# Reading a minibinder interface on a DUF1579 domain-containing protein

The target, a DUF1579 domain-containing protein from Alphaproteobacteria: MHTDPAPEHAWLRHLIGRWRYTADCLMGPDQPRRTFTGIETARMLGDFWLIAEGEGEMPDGDTGRSLLTIGFDPARGGYTGTWVGSMMTRLWVYEGRMDESGRELTLAAEGPDFSGTGMALYHDIHRIESEDRRLVVSKVRMPDGSWQEFMTAVYTRISA

The starting minibinder, 63 residues long: MSLLEKMKQEAEKVVKEAKEKGLSPEDPKLFLIFAIFFSTAMLFFGDEASFFSELFLKEIIEN

Backbone model:
């Protein structure tokens, strides 16, 4: 029996296309911020899954590659996803939540913490600004419960 | 010098200064500095970011 897509699956279509991104990264408290650029190509796999493939510059001249998946589980009422990158061996597993405006999807995942003693919570926040512009903001949860941004990327649609 | 090596040198300098000043292992500014080092390094250098968390654990937490 075939399940019809939910509105939350249809929302993923905002991410479809070929995008140029510029990622603005914190390098430390007394260091200049650095920017890095790349391309992301995203498509739907059927009606339920967004698949986004990234290719971008790395600080030392190499190319990084990544694969992002985003879906929605109607039984749980939440977004789900994964991320892998060519520079690491960790599988990132997301649980996601949309804000009330319908423009900001927060993907949450656990990963290694900065102290080396455990795990920390990370947010990758996808914000739609217009048909041709969106943001991704990456933050890490600090021990005191606050959130620290370390990357903001602007995605601009390249002609389809 | 590569960006990763520059970041490693800066992290080691921060640790040296923190120990010379007798800063608490729980100092909020020290946490912020290493959260940034680690998170940004993980973004670009992946598994090599462990250098920063191992340095923090060894020199700040355990020492």
């Amino acid at each position: 029996m075939h399940t019809d897509p939910a509105p939350e699956h249809a929302w993923l279509r905002h991410l479809i296309g070929r995008w140029r991104y510029t990622a603005d990264c914190l390098m430390g408290p007394d260091q200049p911020r650095r920017t890095f650029t790349g391309i992301e190509t995203a498509r739907m796999l059927g009606d339920f899954w967004l698949i986004a493939e990234g290719e971008g510059e790395m600080p030392d001249g190499d190319t990084g590659r990544s694969l992002l998946t985003i879906g929605f589980d109607p039984a749980r009422g939440g977004y789900t996803g994964t991320w892998v990158g060519s520079m690491m061996t960790r599988l990132w597993v997301y649980e996601g939540r949309m804000d009330e405006s319908g423009r900001e999807l927060t993907l949450a995942a656990e990963g290694p913490d900065f102290s080396g003693t455990g795990m920390a919570l990370y947010h990758d926040i996808h914000r739609i600004e217009s048909e041709d512009r969106r943001l991704v903001v990456s933050k890490v949860r600090m021990p005191d419960g606050s959130w620290q941004e370390f990357m903001t990327a602007v995605y601009t649609r390249i002609s389809a | 010098m590569s960006l990763l090596e520059k970041m490693k040198q800066e992290a080691e300098k921060v640790v040296k200064e923190a120990k010379e000043k007798g800063l608490s292992p729980e100092d909020p500014k020290l946490f912020l500095i290493f959260a940034i080092f680690f998170s940004t390094a993980m973004l670009f250098f992946g598994d090599e970011a462990s250098f920063f968390s191992e340095l923090f654990l060894k020199e700040i937490i355990e020492n």

## The site

The target's strands present a largely hydrophobic surface that includes Phe36, Pro59, Trp92, Tyr122, Met142, Phe150 and Met151. Its loops add Leu26 to Pro29, Met87 to Thr89, and the stretch around Phe114. The binder meets this site mainly through helix 2, with further contacts from helices 1 and 3.

Every structure and every verdict on binding here is computed rather than measured. Each round makes one edit to the baseline, the best binder so far.

## Round 1: p.Phe34Glu

Glutamate replaces Phe34, which grazes target Phe114 from helix 2. The prediction places this edit below the baseline. Glu34 rests against target Phe114, while binder Phe56 loses its contact with that ring. A carboxylate is probably a poor partner for this nonpolar patch.

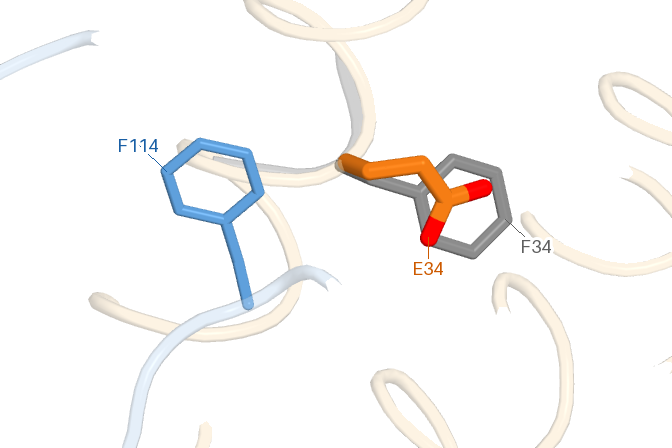
Edit p.Phe34Glu beside target Phe114, with the old side chain gray, the new one orange and the target blue. The close-ups each come from a single predicted structure, whose polar contacts are dashed; the discussion ignores those that don't recur across predictions.

## Round 2: p.Phe45Ile

Phe45, in helix 2, lies against target Pro59. Compared with the baseline, isoleucine here is predicted to reduce affinity greatly. No reliable bound arrangement emerges. Aromatic faces stack well on proline rings, and a branched aliphatic side chain may be unable to substitute.

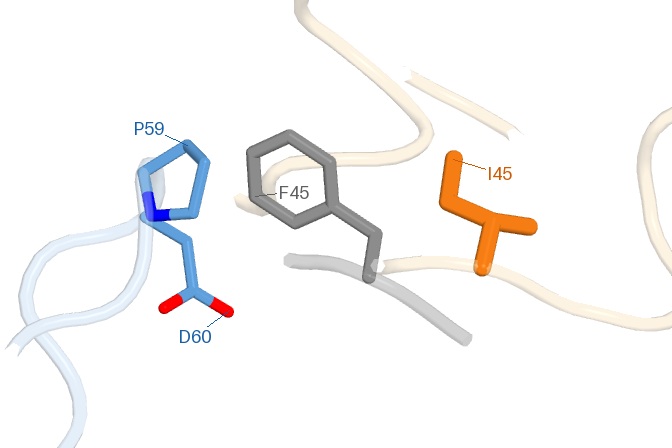
Edit p.Phe45Ile with target Pro59 and Asp60.

## Round 3: p.Ser2Tyr

Ser2, in the binder's N-terminal loop, only brushes target Asp60. Tyrosine at this position weakens predicted binding. The ring finds no lasting partner, and binder Phe56 loses contact with target Ser115. The local contacts do not explain the decline.

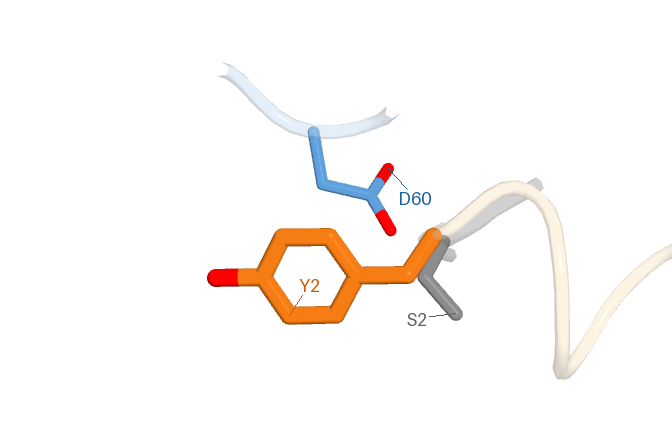
Edit p.Ser2Tyr near target Asp60.

## Round 4: p.Phe44Met

Phe44, in helix 2, sits against target Cys25, Phe36 and Pro59. In this model, methionine appears to leave the binder better at binding, and it enters the baseline. Met44 keeps target Phe36 and Pro59 and trades Cys25 for Met27, which binder Thr40 stops touching. A slimmer hydrophobic side chain may fit this recess more comfortably than a ring.

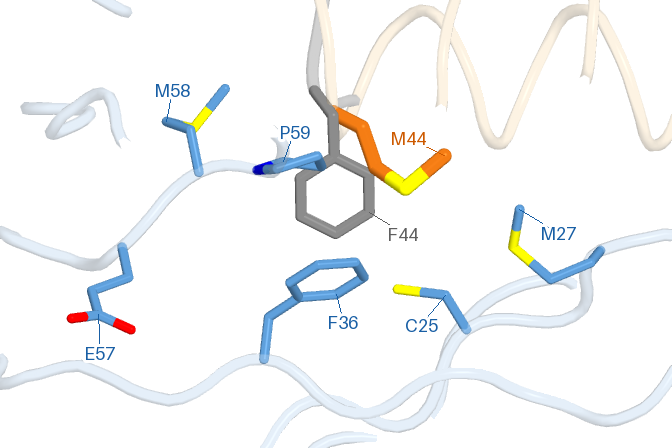
Edit p.Phe44Met among target Cys25, Met27, Phe36 and Pro59.

## Round 5: p.Met44Leu

Leucine now replaces Met44, which contacts target Met27, Phe36 and Pro59. Predicted binding after the edit is better than that of the baseline, so Leu44 is carried forward. It holds target Phe36 and Pro59, and binder Thr40 regains target Met27. Leucine has fewer rotatable bonds than methionine and may fill the space at a lower entropic cost.

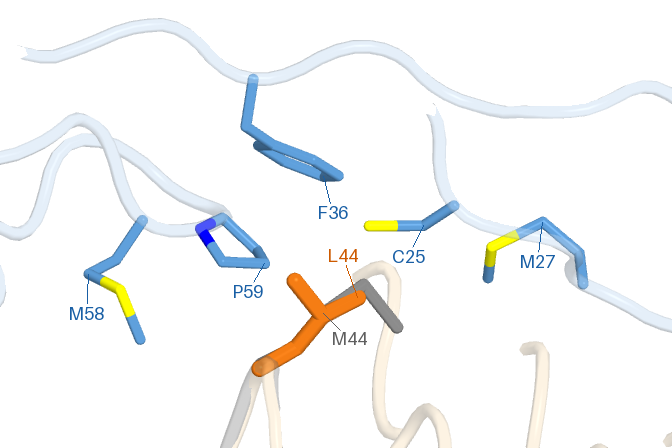
Edit p.Met44Leu with target Met27, Phe36 and Pro59.

## Round 6: p.Ile33Tyr

Ile33, in helix 2, leans on target Pro29. Applied to this binder, tyrosine is predicted to be neutral, and Ile33 stays. Tyr33 meets the same proline and gains no other partner, which suggests that either side chain supplies enough nonpolar surface.

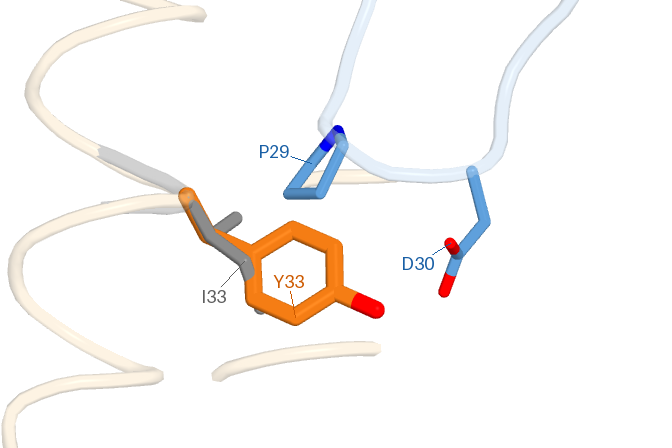
Edit p.Ile33Tyr beside target Pro29 and Asp30.

## Round 7: p.Ile36Phe

From helix 2, Ile36 contacts the target's Leu26 to Pro29 loop and Gln148. Modelling places phenylalanine far below the baseline. The variant cannot be positioned on the target with confidence, plausibly because the ring is too large for the space beside the loop.

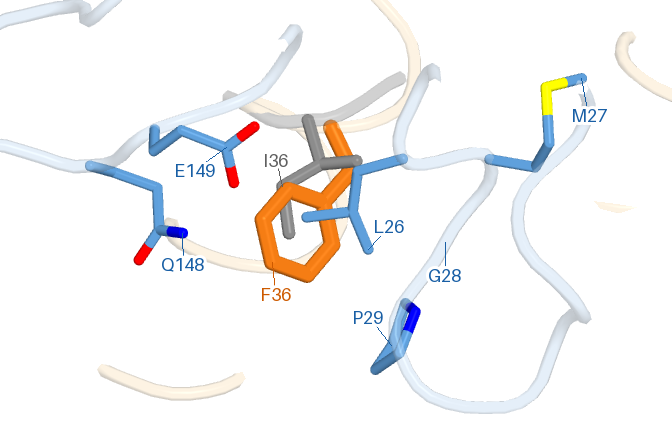
Edit p.Ile36Phe with target Leu26 to Pro29 and Gln148.

## Round 8: p.Phe45Asp

Aspartate takes the place of Phe45, the ring against target Pro59. Relative to the baseline, the edit is predicted to reduce affinity sharply. The binding geometry becomes uncertain. Both a hydrophobic and a charged replacement fare badly, pointing to a need for the ring's size or flat face.

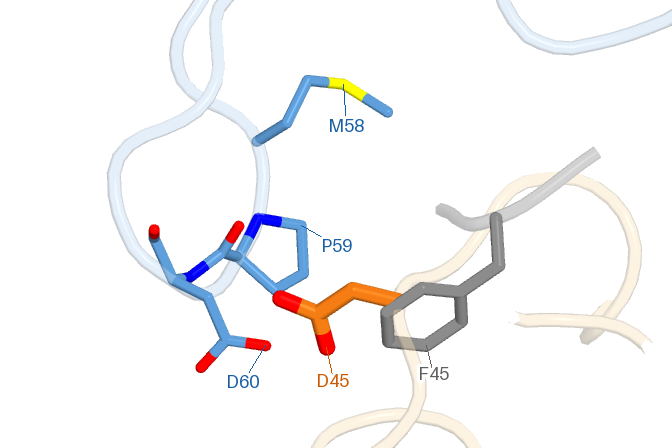
Edit p.Phe45Asp, laid onto the earlier design's pose, with target Met58, Pro59 and Asp60.

## Round 9: p.Thr40Phe

Thr40, in helix 2, hydrogen-bonds to the backbone of target Leu26 and touches target Met27. Phenylalanine here greatly weakens modelled binding. No dependable complex is predicted. The edit removes a hydroxyl and adds bulk close to the target's main chain, and either could be responsible.

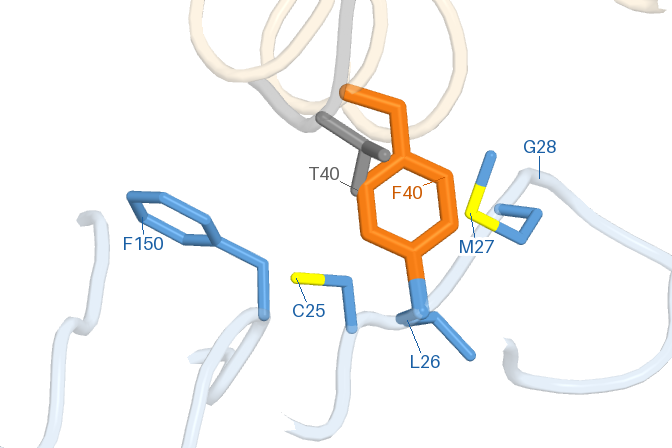
Edit p.Thr40Phe near target Leu26, Met27 and Phe150.

## Round 10: p.Leu44Val

Valine shortens Leu44, which reaches target Phe36 and Pro59. In this model, the edit appears to leave the binder much worse at binding. Val44 retains both partners, though binder Leu32 loses target Pro29, so the contacts say little about the size of the drop. Valine may underfill the recess, and its beta branching suits a helix less well.

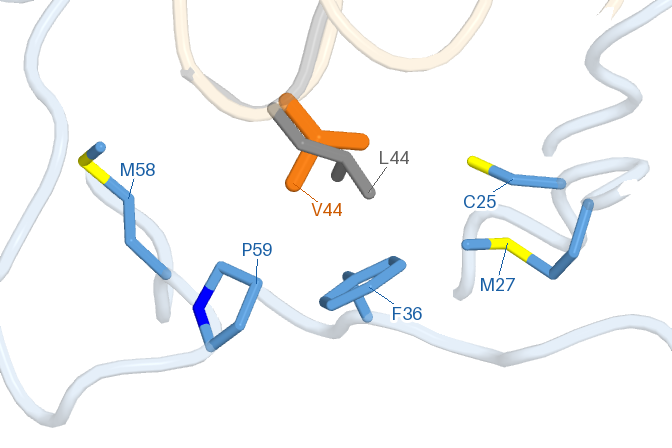
Edit p.Leu44Val with target Phe36 and Pro59.

## Round 11: p.Ile36Ala

Alanine replaces Ile36, the neighbour of target Leu26 to Pro29 and Gln148. Computed binding after the edit is far worse than that of the baseline. Ala36 reaches only target Leu26, and new contacts elsewhere, including binder Phe37 with target Pro29, do not compensate. Read alongside the phenylalanine result, this suggests that the position needs a medium-sized side chain.

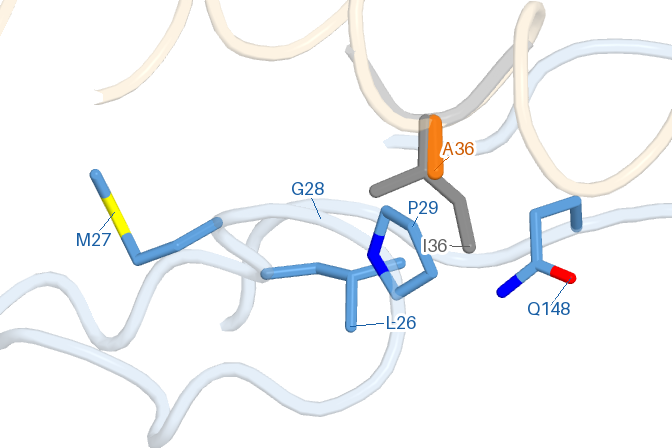
Edit p.Ile36Ala beside target Leu26 to Pro29 and Gln148.

## Round 12: p.Lys29Tyr

Lys29, in helix 2, makes glancing contact with target Asp30. Applied here, tyrosine is predicted to be strongly detrimental. Tyr29 merely skims target Pro29, while binder Leu32 loses that proline and binder Ile36 loses target Met27 and Gly28. Other contacts form, so the packing along this loop seems to shift. Losing a positive charge near the aspartate may also matter.

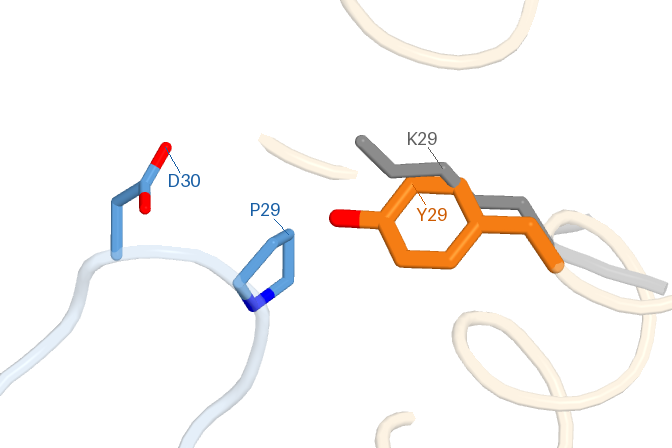
Edit p.Lys29Tyr near target Pro29 and Asp30.

## Round 13: p.Phe56Gln

Phe56, in helix 3, covers target Phe114 and Ser115. The calculation places glutamine far below the baseline. Gln56 makes no persistent target contact, and binder Ala35 also parts from target Phe114. The binder's ring probably helps hold a hydrophobic cluster together around that residue.

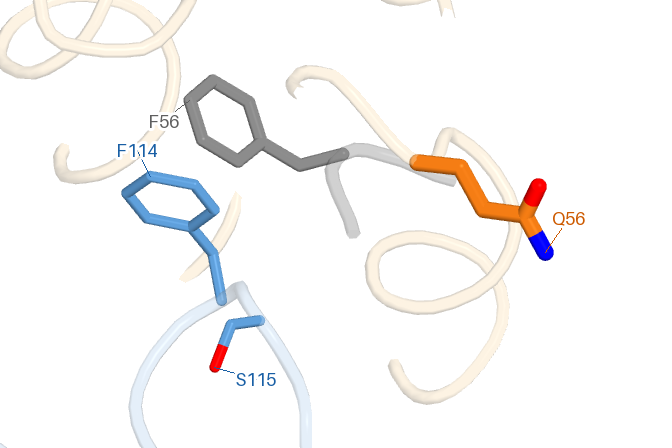
Edit p.Phe56Gln with target Phe114 and Ser115.

## Round 14: p.Asp47Ala

Asp47, in helix 3, touches target Met88, shares a backbone hydrogen bond with target Met87, and hydrogen-bonds to both the backbone and side chain of target Thr89. Compared with the baseline, alanine is predicted to reduce affinity severely. Only a faint contact with Met87 remains at this position. The carboxylate likely anchors the helix to this loop, which a methyl group cannot do.

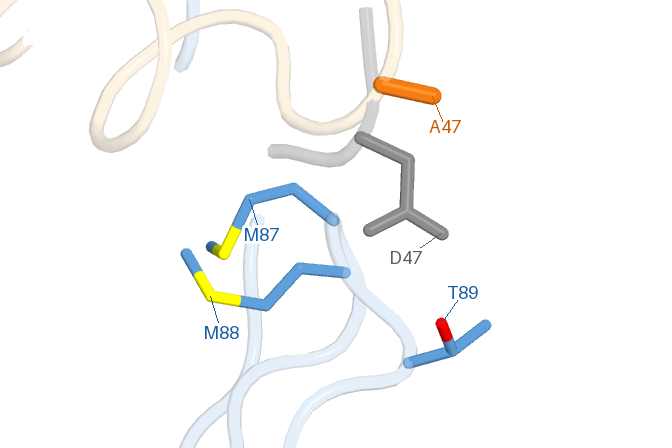
Edit p.Asp47Ala beside target Met87, Met88 and Thr89.

## Round 15: p.Ala35Ile

Ala35, in helix 2, nestles against target Phe114 and Met142. Isoleucine in its place weakens predicted binding by a wide margin. The model settles on no trustworthy placement, probably because there is little room for more than a methyl group.

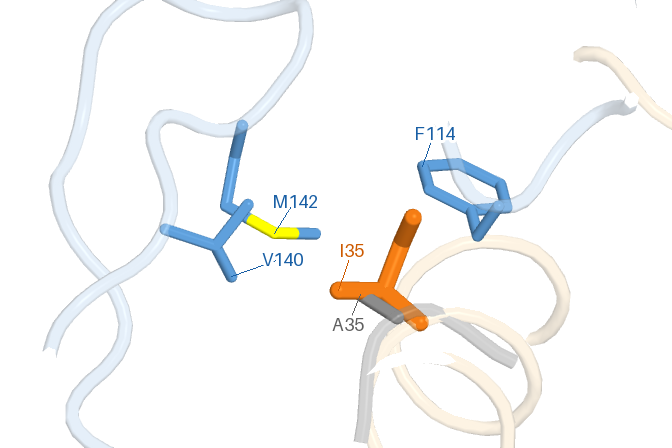
Edit p.Ala35Ile, laid onto the earlier design's pose, with target Phe114, Val140 and Met142.

## Round 16: p.Met42Trp

Met42, in helix 2, meets the rings of target Trp92 and Tyr122. In this model, tryptophan appears to make the design a far poorer binder. Trp42 keeps target Trp92, loses Tyr122 and picks up Met88, Arg90 and Pro112. More neighbours need not mean a better fit: the rigid indole may be unable to settle where flexible methionine does.

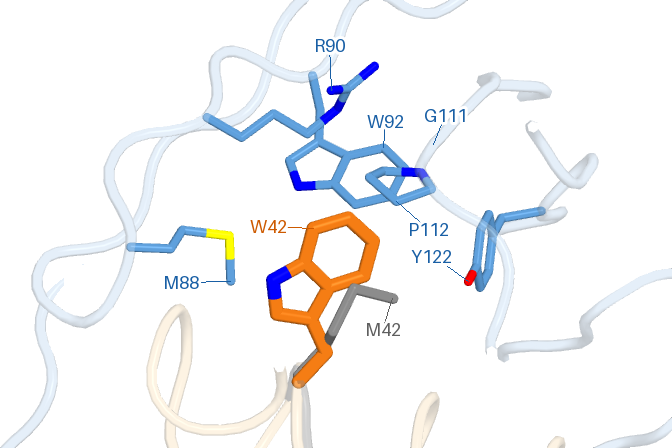
Edit p.Met42Trp among target Met88, Arg90, Trp92, Pro112 and Tyr122.

## Round 17: p.Phe31Gln

Glutamine replaces Phe31, which lies against target Phe114 and Pro143 from helix 2. Predicted binding is better than that of the baseline, and Gln31 is carried forward. It touches the same residues, so the contacts do not explain the gain. If the position is partly exposed, glutamine might pack with its methylenes while offering its amide to water.

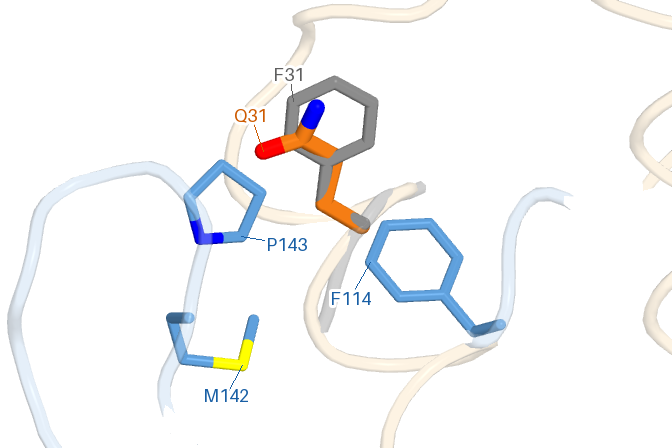
Edit p.Phe31Gln with target Phe114, Met142 and Pro143.

## Round 18: p.Leu43Phe

Leu43, in helix 2, contacts target Met151. In this binder, phenylalanine is expected to be neutral, so Leu43 remains. The ring keeps Met151 and adds target Ala23 and Cys25, but binder Thr40 loses target Met27. The gains and the loss may cancel.

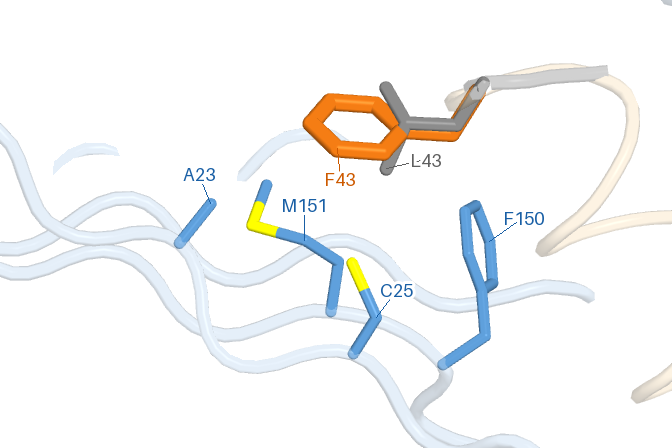
Edit p.Leu43Phe near target Ala23, Cys25 and Met151.

## Round 19: p.Phe38Tyr

Phe38, in helix 2, lies along target Pro112, Asp113 and Phe114. The prediction places tyrosine level with the baseline, which keeps Phe38. Tyr38 has the same partners, suggesting that the ring does the work and the hydroxyl adds little.

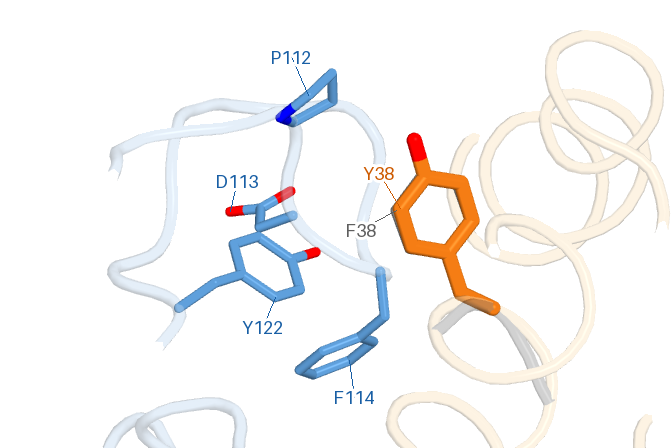
Edit p.Phe38Tyr with target Pro112, Asp113 and Phe114.

## The best design

The highest-ranked sequence: MSLLEKMKQEAEKVVKEAKEKGLSPEDPKLQLIFAIFFSTAMLLFGDEASFFSELFLKEIIEN

This design, from round 17, differs from the start by p.Phe31Gln and p.Phe44Leu. It is predicted to bind far better than the start, and its interface is modelled with confidence.

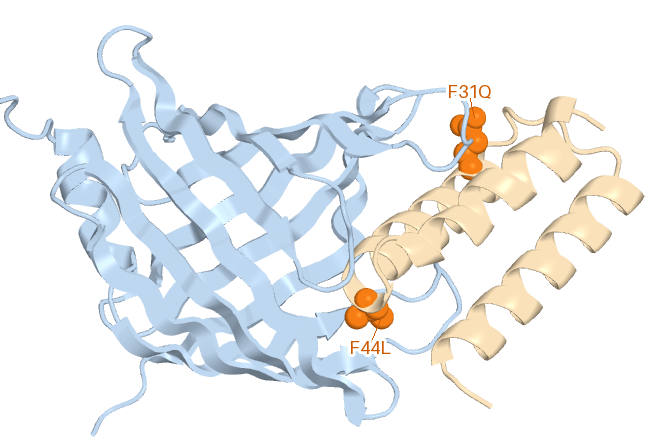
The whole final complex, with the target pale blue, the binder pale orange and the changed side chains, Gln31 and Leu44, as orange spheres.

## What this target wants from a binder

The predictions favor a largely hydrophobic helix 2 whose side chains are closely matched in size to the site. That means a small alanine at 35, isoleucine at 36 against the target's Leu26 to Pro29 loop, and flexible methionine at 42 against target Trp92 and Tyr122. At 44, leucine does better than methionine, phenylalanine or valine. Aromatic rings are favored at 45, on target Pro59, and at 56 in helix 3, on target Phe114.

Among polar residues, the predictions favor keeping binder Thr40 and Asp47, which hydrogen-bond to target loops, and Lys29 near target Asp30. Glutamine is preferred to phenylalanine at 31. There is some freedom at 33 and 38, which accept tyrosine, and at 43, which accepts phenylalanine.

The changes to avoid, by these predictions, are added bulk at binder positions 35, 36, 40 and 42, shorter side chains at 36 and 44, and loss of the rings at 45 and 56 or the carboxylate at 47. Glutamate at 34 and tyrosine at 2 or 29 are also disfavored.